An acidic patch beside a stretch of glycine-rich loop poses a mixed chemical problem: a binder must accommodate exposed charges while fitting against backbone, hydroxyl groups and scattered hydrophobic side chains. That is the site here, on a YopX family protein, and the binder is an 87-residue miniprotein. All structures and outcomes described are model predictions, not experimental results.

Target sequence: MRDYKFRGRRVDNNEWVYGNVLQTGYGTYIIPYQEYAGRLPQIKVHPETVGQYTGLRDSKRTKEYPNGQEIYGGDIFPPGTRTRGEVQIVCYDLELAKYKSVPLSLYNSNAGDGGWTGYSLNPYSEVIGNVWEHPHLLEEAKSQ

Starting binder: SRAARRRARRRAFRRAVKAAVERVVETGGEAFSEVPFPSLAEYKARLYVLADEYAEEAGVEVDAELTEVDGGKVRMKIRLIRRVRRR

The predicted pose of the binder on its target:
């Protein structure tokens, strides 16, 4: 059973909020799952920061993450052998209707075309950040 | 538009790679395709990724190469390495 869950960064303080997404002509909002006196608050978010829960959890197993971290669009995975030492960004492939793990060099050259070239997600790795909080992970080494 | 033409070209390349992988799965050998692309560097990394993706979906491992041939054209070669059981 797949959960329909999204995240976005609040326009008022840039903190993450998780829940349902509402896209309108006036803006994009996250509706948290929290019960609040029979009301569902609508929290305005930066639309470019909205990511969808992929339905997969990563392989992290710690006290803080006993079942792994939830994997969202825009998340970053560490370098691997199949990516020849590049980090990978979780992107949606519109043609195949699935999430992909896209090596950094292709992520940069895809120029907003998302995951048109990428690997299937590998949940046997650990999320190390996301493109909004960790832009430093998206920088290539200058000596290469 | 330029964006639409770029997406169409990318889609055509993706289909060519998929077809080559599918042929290798069927025949167990090699598949070739000549592609009139302007840049080997632009498509080399993409070939490796796409070939690996389609091979994984098909339960195989493949080797993929791009080389320039006469007339400035690029030849794609896909070769079956092994069949792999799904997990």
């Amino acid at each position: 059973m797949r959960d329909y869950k999204f995240r976005g960064r609040r326009v008022d303080n840039n903190e993450w909020v998780y829940g349902n997404v509402l896209q309108t002509g006036y803006g994009t909002y996250i509706i948290p799952y929290q019960e609040y006196a029979g009301r569902l608050p609508q929290i305005k978010v930066h639309p470019e920061t909205v990511g969808q829960y992929t339905g997969l959890r990563d392989s992290k197993r710690t006290k803080e993450y006993p079942n792994g971290q939830e994997i969202y669009g825009g998340d970053i995975f560490p370098p691997g052998t199949r990516t020849r030492g590049e980090v990978q960004i979780v992107c949606y492939d519109l043609e195949l209707a699935k999430y992909k793990s896209v090596p950094l060099s292709l992520y940069n050259s895809n120029a907003g075309d998302g995951g048109w070239t990428g690997y299937s997600l590998n949940p046997y790795s650990e999320v190390i950040g996301n493109v909004w909080e960790h832009p430093h992970l998206l920088e290539e080494a200058k000596s290469q | 538009s330029r964006a639409a033409r770029r997406r169409a070209r990318r889609r055509a390349f993706r289909r060519a790679v998929k077809a080559a992988v599918e042929r290798v799965v069927e025949t167990g050998g090699e598949a070739f395709s000549e592609v009139p692309f302007p840049s080997l560097a632009e498509y080399k990394a993409r070939l490796y990724v796409l070939a690996d993706e389609y091979a994984e979906e098909a339960g195989v491992e493949v080797d993929a190469e791009l080389t320039e041939v006469d007339g400035g054209k690029v030849r794609m070669k896909i070769r079956l390495i092994r069949r792999v059981r799904r997990r």

Initially, arginines on the binder's helix 1 face the target's acidic D93, E95 and D113, while helix 2 lies across target L106 and the loop from W116 to Y119. Every swap is in the binder, and each variant is compared with the parent, the best design so far.

Variant 1 makes R46E/V49A/E56I on helix 2. R46 rests against target L106, W116 and T117 and hydrogen-bonds to S109 and N110; V49 contacts L106, G118 and Y119; E56 grazes target R82 and S120. The combination is predicted to weaken binding. No reliable pose emerges, though reversing a charge and shrinking a packed side chain could each contribute.

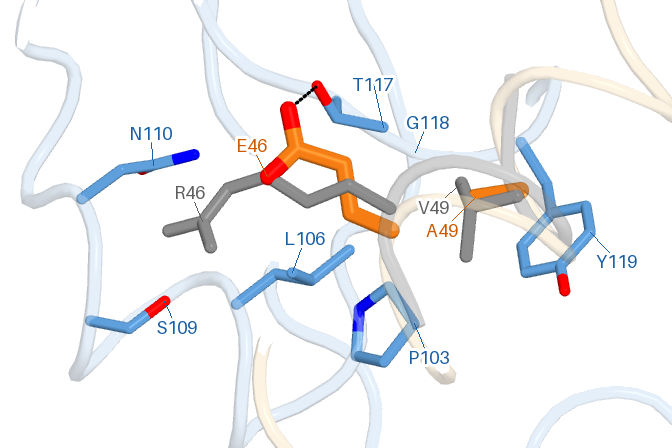
R46E and V49A near target L106, S109, N110 and Y119, with old side chains gray, new ones orange and target residues blue. Only one of the repeated predictions is pictured each time, with dashes for its possible hydrogen bonds; the text counts only contacts that most of the models share.

Variant 2, R10Y/R14Y/R46F, turns arginines into aromatics. Binder R10 forms a salt bridge with target D113, R14 pairs with D93 and E95, and both join R46 against W116. The result is a predicted loss. The binder's placement becomes uncertain, plausibly because neutral rings cannot replace the charge pairing.

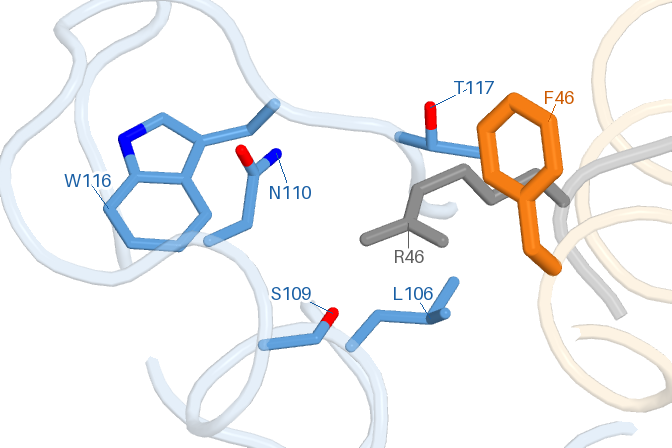
R46F beside target L106, S109, N110, W116 and T117.

Variant 3, V49F/E57D, enlarges the valine lying against target G118 and Y119 and shortens the glutamate paired with K98. It is computed to be unfavorable. Without a dependable pose, both crowding at the loop and a lost salt bridge remain possible explanations.

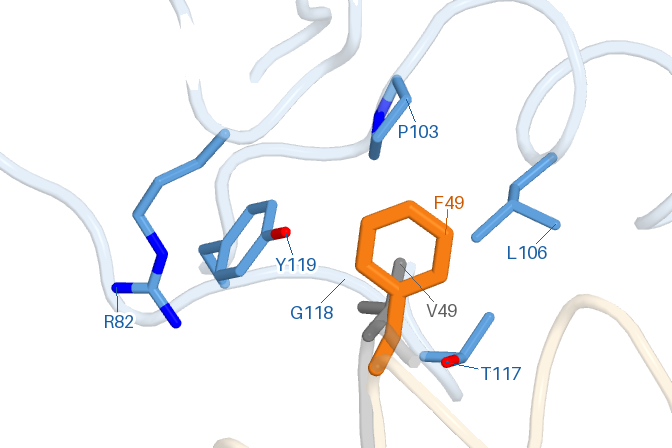
V49F near target P103, L106, G118 and Y119.

In variant 4, R14F/V49F, the same valine swap accompanies replacement of the arginine bridging target D93 and E95. Binding is predicted to weaken. The new contacts are unresolved; F49 is a recurring suspect, but removing the charge could also explain it.

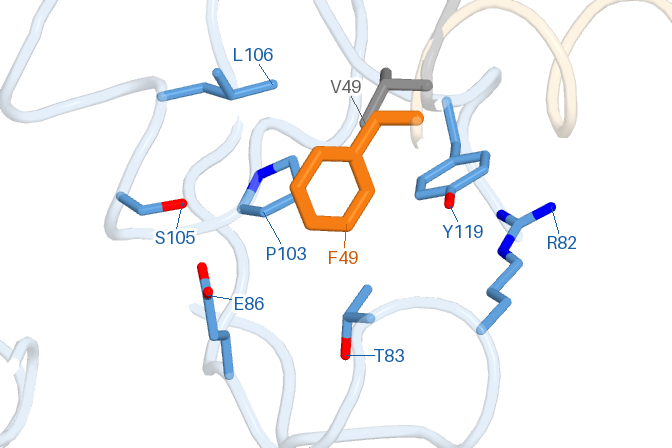
V49F with target P103, S105, L106 and Y119.

Variant 5 is R11L/F37A/V84R. On helix 1, R11 lies against target E95 in a salt bridge, while binder loop residues F37 and V84 have no lasting target contact. This brings a predicted gain, and all three swaps enter the parent. L11 only brushes E95, but R46 gains a hydrogen bond to T117 and V49 now packs against that threonine. Helix 2 may sit better, although no single swap can take the credit.

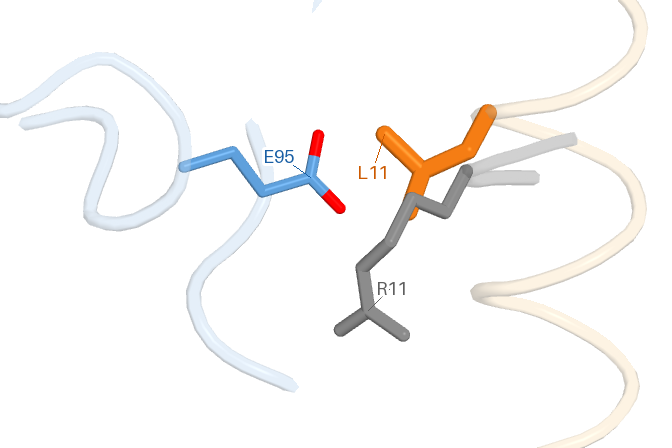
R11L beside target E95.

Variant 6 carries R10D/E42D. In this parent, R10 pairs with target E95 and D113 and covers G115, while E42 on helix 2 skims L106 and S109. The pair is computed to be unfavorable. No clear pose results; an aspartate facing the target's acids would probably turn attraction into repulsion.

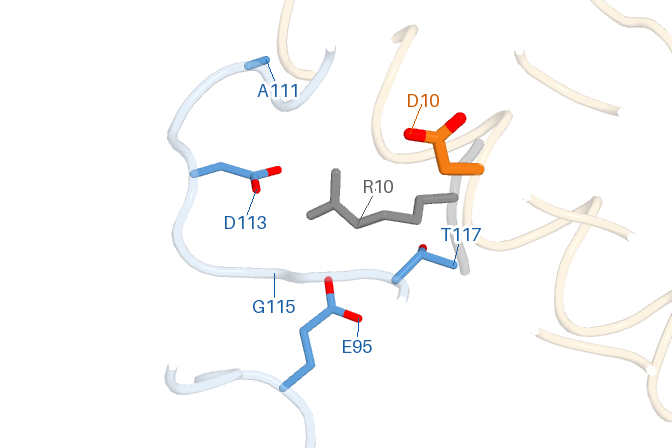
R10D near target E95, D113 and G115.

Variant 7, R9L/L11R/Y54F, restores arginine where L11 brushes target E95 and alters two residues without steady target contacts. A predicted loss follows. R11 regains its salt bridge and R14 meets target L96, but binder E53 loses its hydrogen bond to the S120 backbone. L9 and F54 stay off the interface. The restored salt bridge may be outweighed by changes elsewhere.

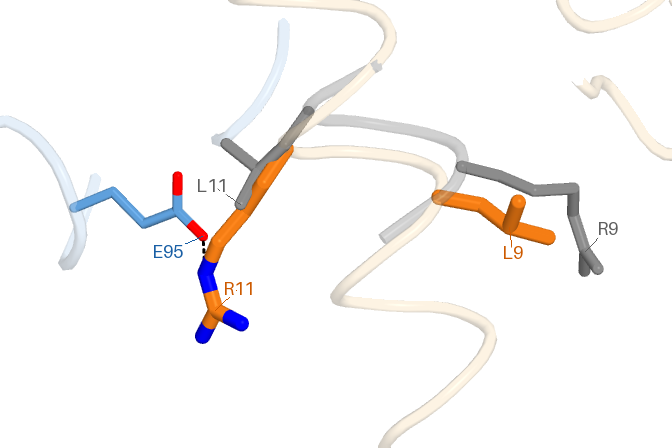
L11R and R9L, shown with target E95.

Variant 8, R46E/V49I, changes the arginine contacting target L106 and T117 and the valine nestled among P103, T117, G118 and Y119. It is predicted to weaken binding. The complex has no trustworthy geometry. A negative charge may suit this generally acidic site poorly, or isoleucine's extra carbon may crowd the loop.

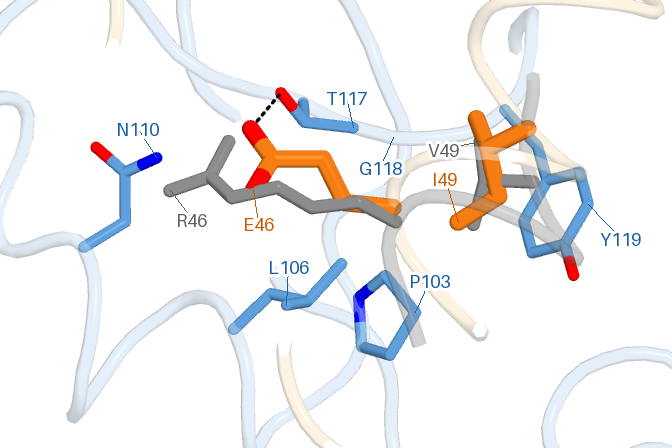
V49I and R46E near target P103, L106, T117 and Y119.

Variant 9, R7A/V49H, removes a helix 1 arginine paired with target D113 and puts histidine in the valine's place against the loop. The predicted loss is large. The binder cannot be placed confidently; burying a polar ring while giving up a salt bridge could be costly on both helices.

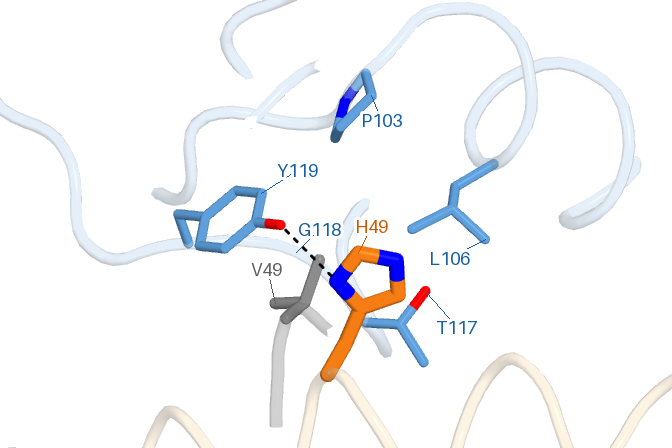
V49H among target P103, L106, T117, G118 and Y119.

Variant 10, V49M/E53N, changes that valine and the glutamate one turn along, which pairs with target K100, leans on Y119 and hydrogen-bonds to the backbone and side chain of S120. It is computed to be strongly unfavorable. New contacts cannot be assigned, but asparagine lacks glutamate's charge and reach, and methionine may be too long.

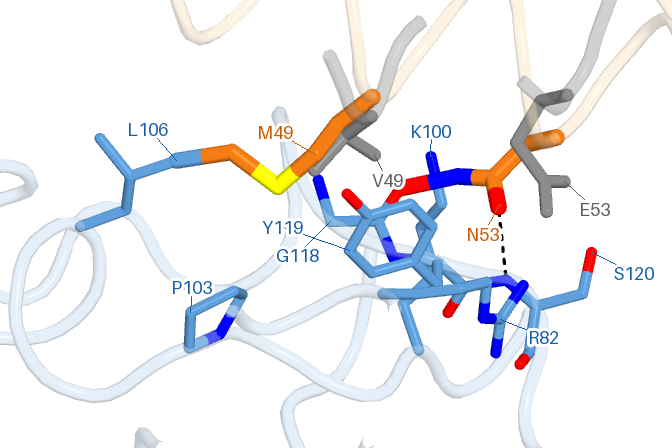
V49M and E53N near target K100, P103, Y119 and S120.

Variant 11, R46L/E53S, replaces the binder's hydrogen-bonding partners for target T117 and S120. The prediction is weaker binding. The pose shifts: L46 only grazes S105, L106 and S109, and S53 settles against T117 and G118. Binder K18 now pairs with E95 and E57 meets L96, while R10 loses D113. The original polar contacts may help hold the binder in register.

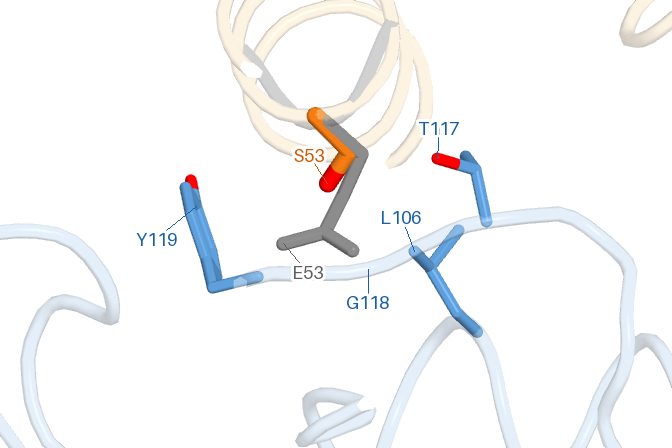
E53S near target L106, T117, G118 and Y119, with the old binder laid onto the new pose.

Variant 12 makes R10F/R14Y/E56D. In the parent, R10 bridges target E95 and D113, R14 lightly contacts D93 and L96, and E56 pairs with target R82. Together the swaps give a predicted loss. No pose is convincing, and as in variant 2, aromatics seem poor substitutes for positive charges facing the acids.

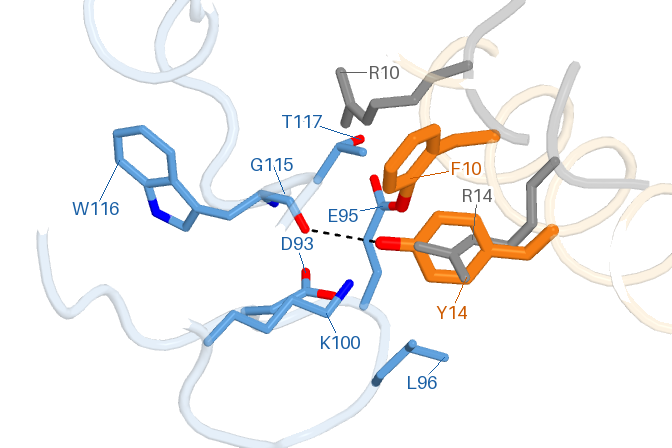
R10F and R14Y near target D93, E95, L96 and W116.

Variant 13, A3L/R10A/R14M, replaces the same acid-facing arginines and an alanine just reaching target D113. It is computed to be unfavorable. L3 packs against D113, A10 loses steady contact and M14 skims E95. Binder R7 picks up a salt bridge to E95, apparently too little to compensate.

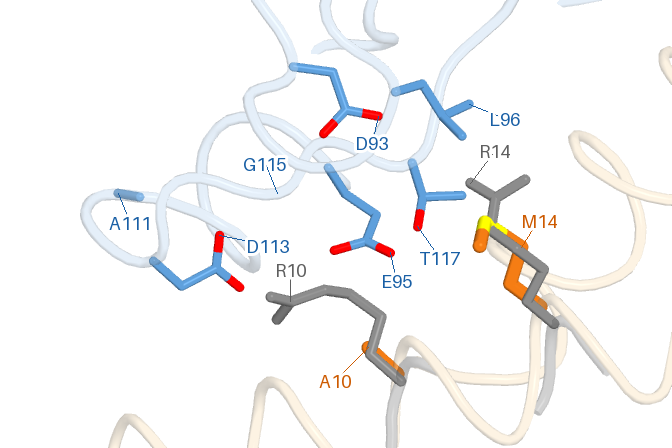
R10A and R14M near target D93, E95, D113 and G115.

Variant 14 is E42D/R46Q. E42 lies at the edge of target L106 and S109, while R46 packs against L106 and T117 and hydrogen-bonds to the latter. The pair is predicted to strengthen binding and is carried forward. D42 hydrogen-bonds to S109, Q46 preserves the arginine's contacts, and binder R14 gains a hydrogen bond to T117. Position 46 thus appears not to need a positive charge. E42D also occurred in variant 6, which points to R10D as the likelier problem there.

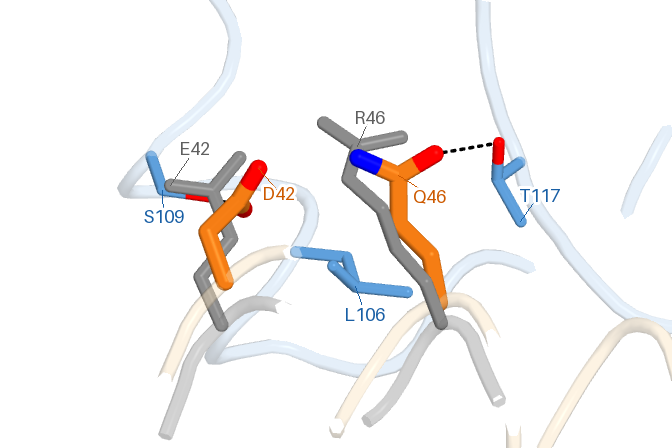
R46Q and E42D beside target L106, S109 and T117.

Variant 15, A3K/R10G/V49L, alters the alanine near target D113, the arginine bridging E95 and D113, and the valine against P103 and the loop. Binding is predicted to weaken sharply. With no reliable pose, the causes are conjectural: glycine removes salt bridges and may loosen helix 1, while leucine may overfill the valine's space.

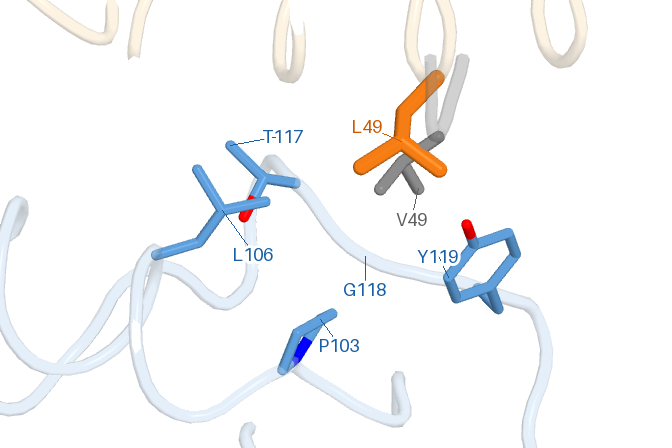
V49L among target P103, L106, T117, G118 and Y119.

Variant 16 makes L40F/Y48D on helix 2. L40 has no persistent target contact, and Y48 rests against the target's R84. The change is computed to be favorable, and both swaps join the parent. F40 remains off the interface and D48 merely brushes target Y119, so the contacts do not explain the gain.

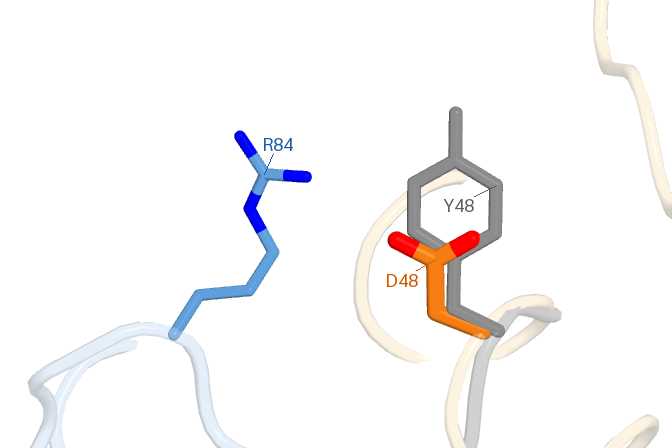
Y48D beside the target's R84.

Variant 17, Y54F/V74A, changes residues on helix 2 and strand 3, neither in steady contact with the target. The outcome is a predicted loss. Both remain out of contact, yet binder R7 loses its salt bridge to E95, and R14 loses D93 and E95 while approaching the positive K100. Altered packing within the binder may disturb helix 1 indirectly.

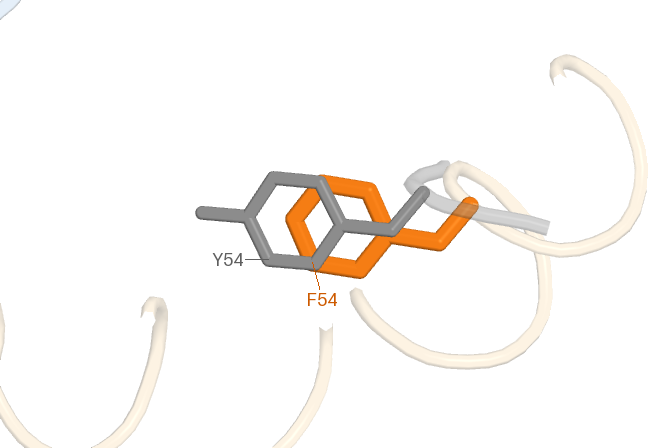
Y54F, with no target residue close enough to be drawn.

Variant 18, A45I/E53L, enlarges an alanine lying against target L106 and replaces the glutamate engaging K100, Y119 and S120. A large predicted loss results. The binder shifts, with I45 against S105 and L53 against G118 and Y119. R14 gains packing with T117, but R6 leaves A111 and R10 loses E95 and G115. Leucine cannot reproduce glutamate's polar bonds, and added bulk at 45 may displace the helix.

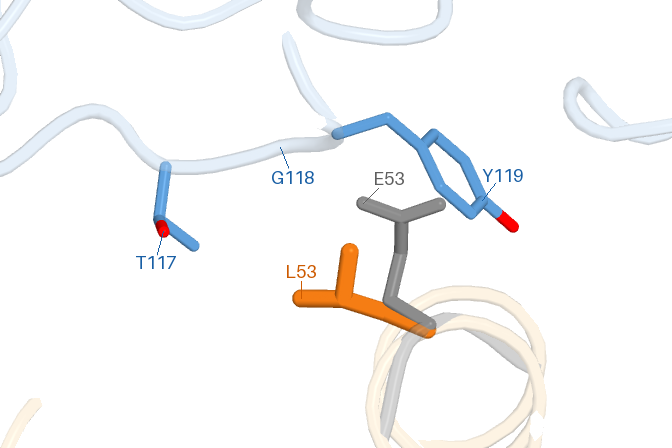
E53L near target T117, G118 and Y119, with the old binder laid onto the new pose.

The best design is variant 16, which carries R11L/F37A/L40F/E42D/R46Q/Y48D/V84R. It is predicted to bind far better than the starting design, with a confidently modelled interface.

Final binder: SRAARRRARRLAFRRAVKAAVERVVETGGEAFSEVPAPSFADYKAQLDVLADEYAEEAGVEVDAELTEVDGGKVRMKIRLIRRRRRR

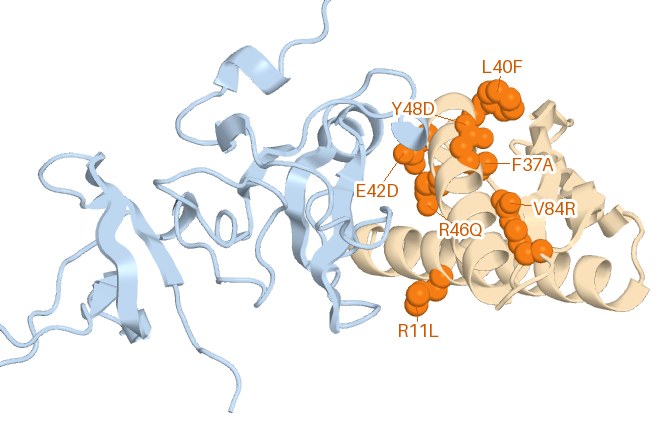
The whole final complex, with the target pale blue, the binder pale orange and side chains that differ from the start as orange spheres.

For this target, the predictions favor a positive helix beside a closely fitting, partly polar one. On helix 1, arginines at 7, 10 and 14 engage the target's D93, E95 and D113, with R14 also hydrogen-bonding to T117 and the W116 backbone. Position 11 can be leucine.

On helix 2, they favor compact hydrophobic residues: alanine at 45 against target L106, and valine at 49 against P103 and T117 through Y119. Around these belong polar partners: aspartate at 42 for target S109, neutral glutamine at 46 for T117, and glutamate at 53 for K100 and S120.

The predictions argue against removing the charges at 10 and 14, placing glutamate or a hydrophobic residue at 46, and replacing V49 or E53. Even swaps away from the interface can carry a predicted cost. Because every variant combines swaps, these preferences rest on recurring patterns and modelled contacts rather than isolated tests of each position.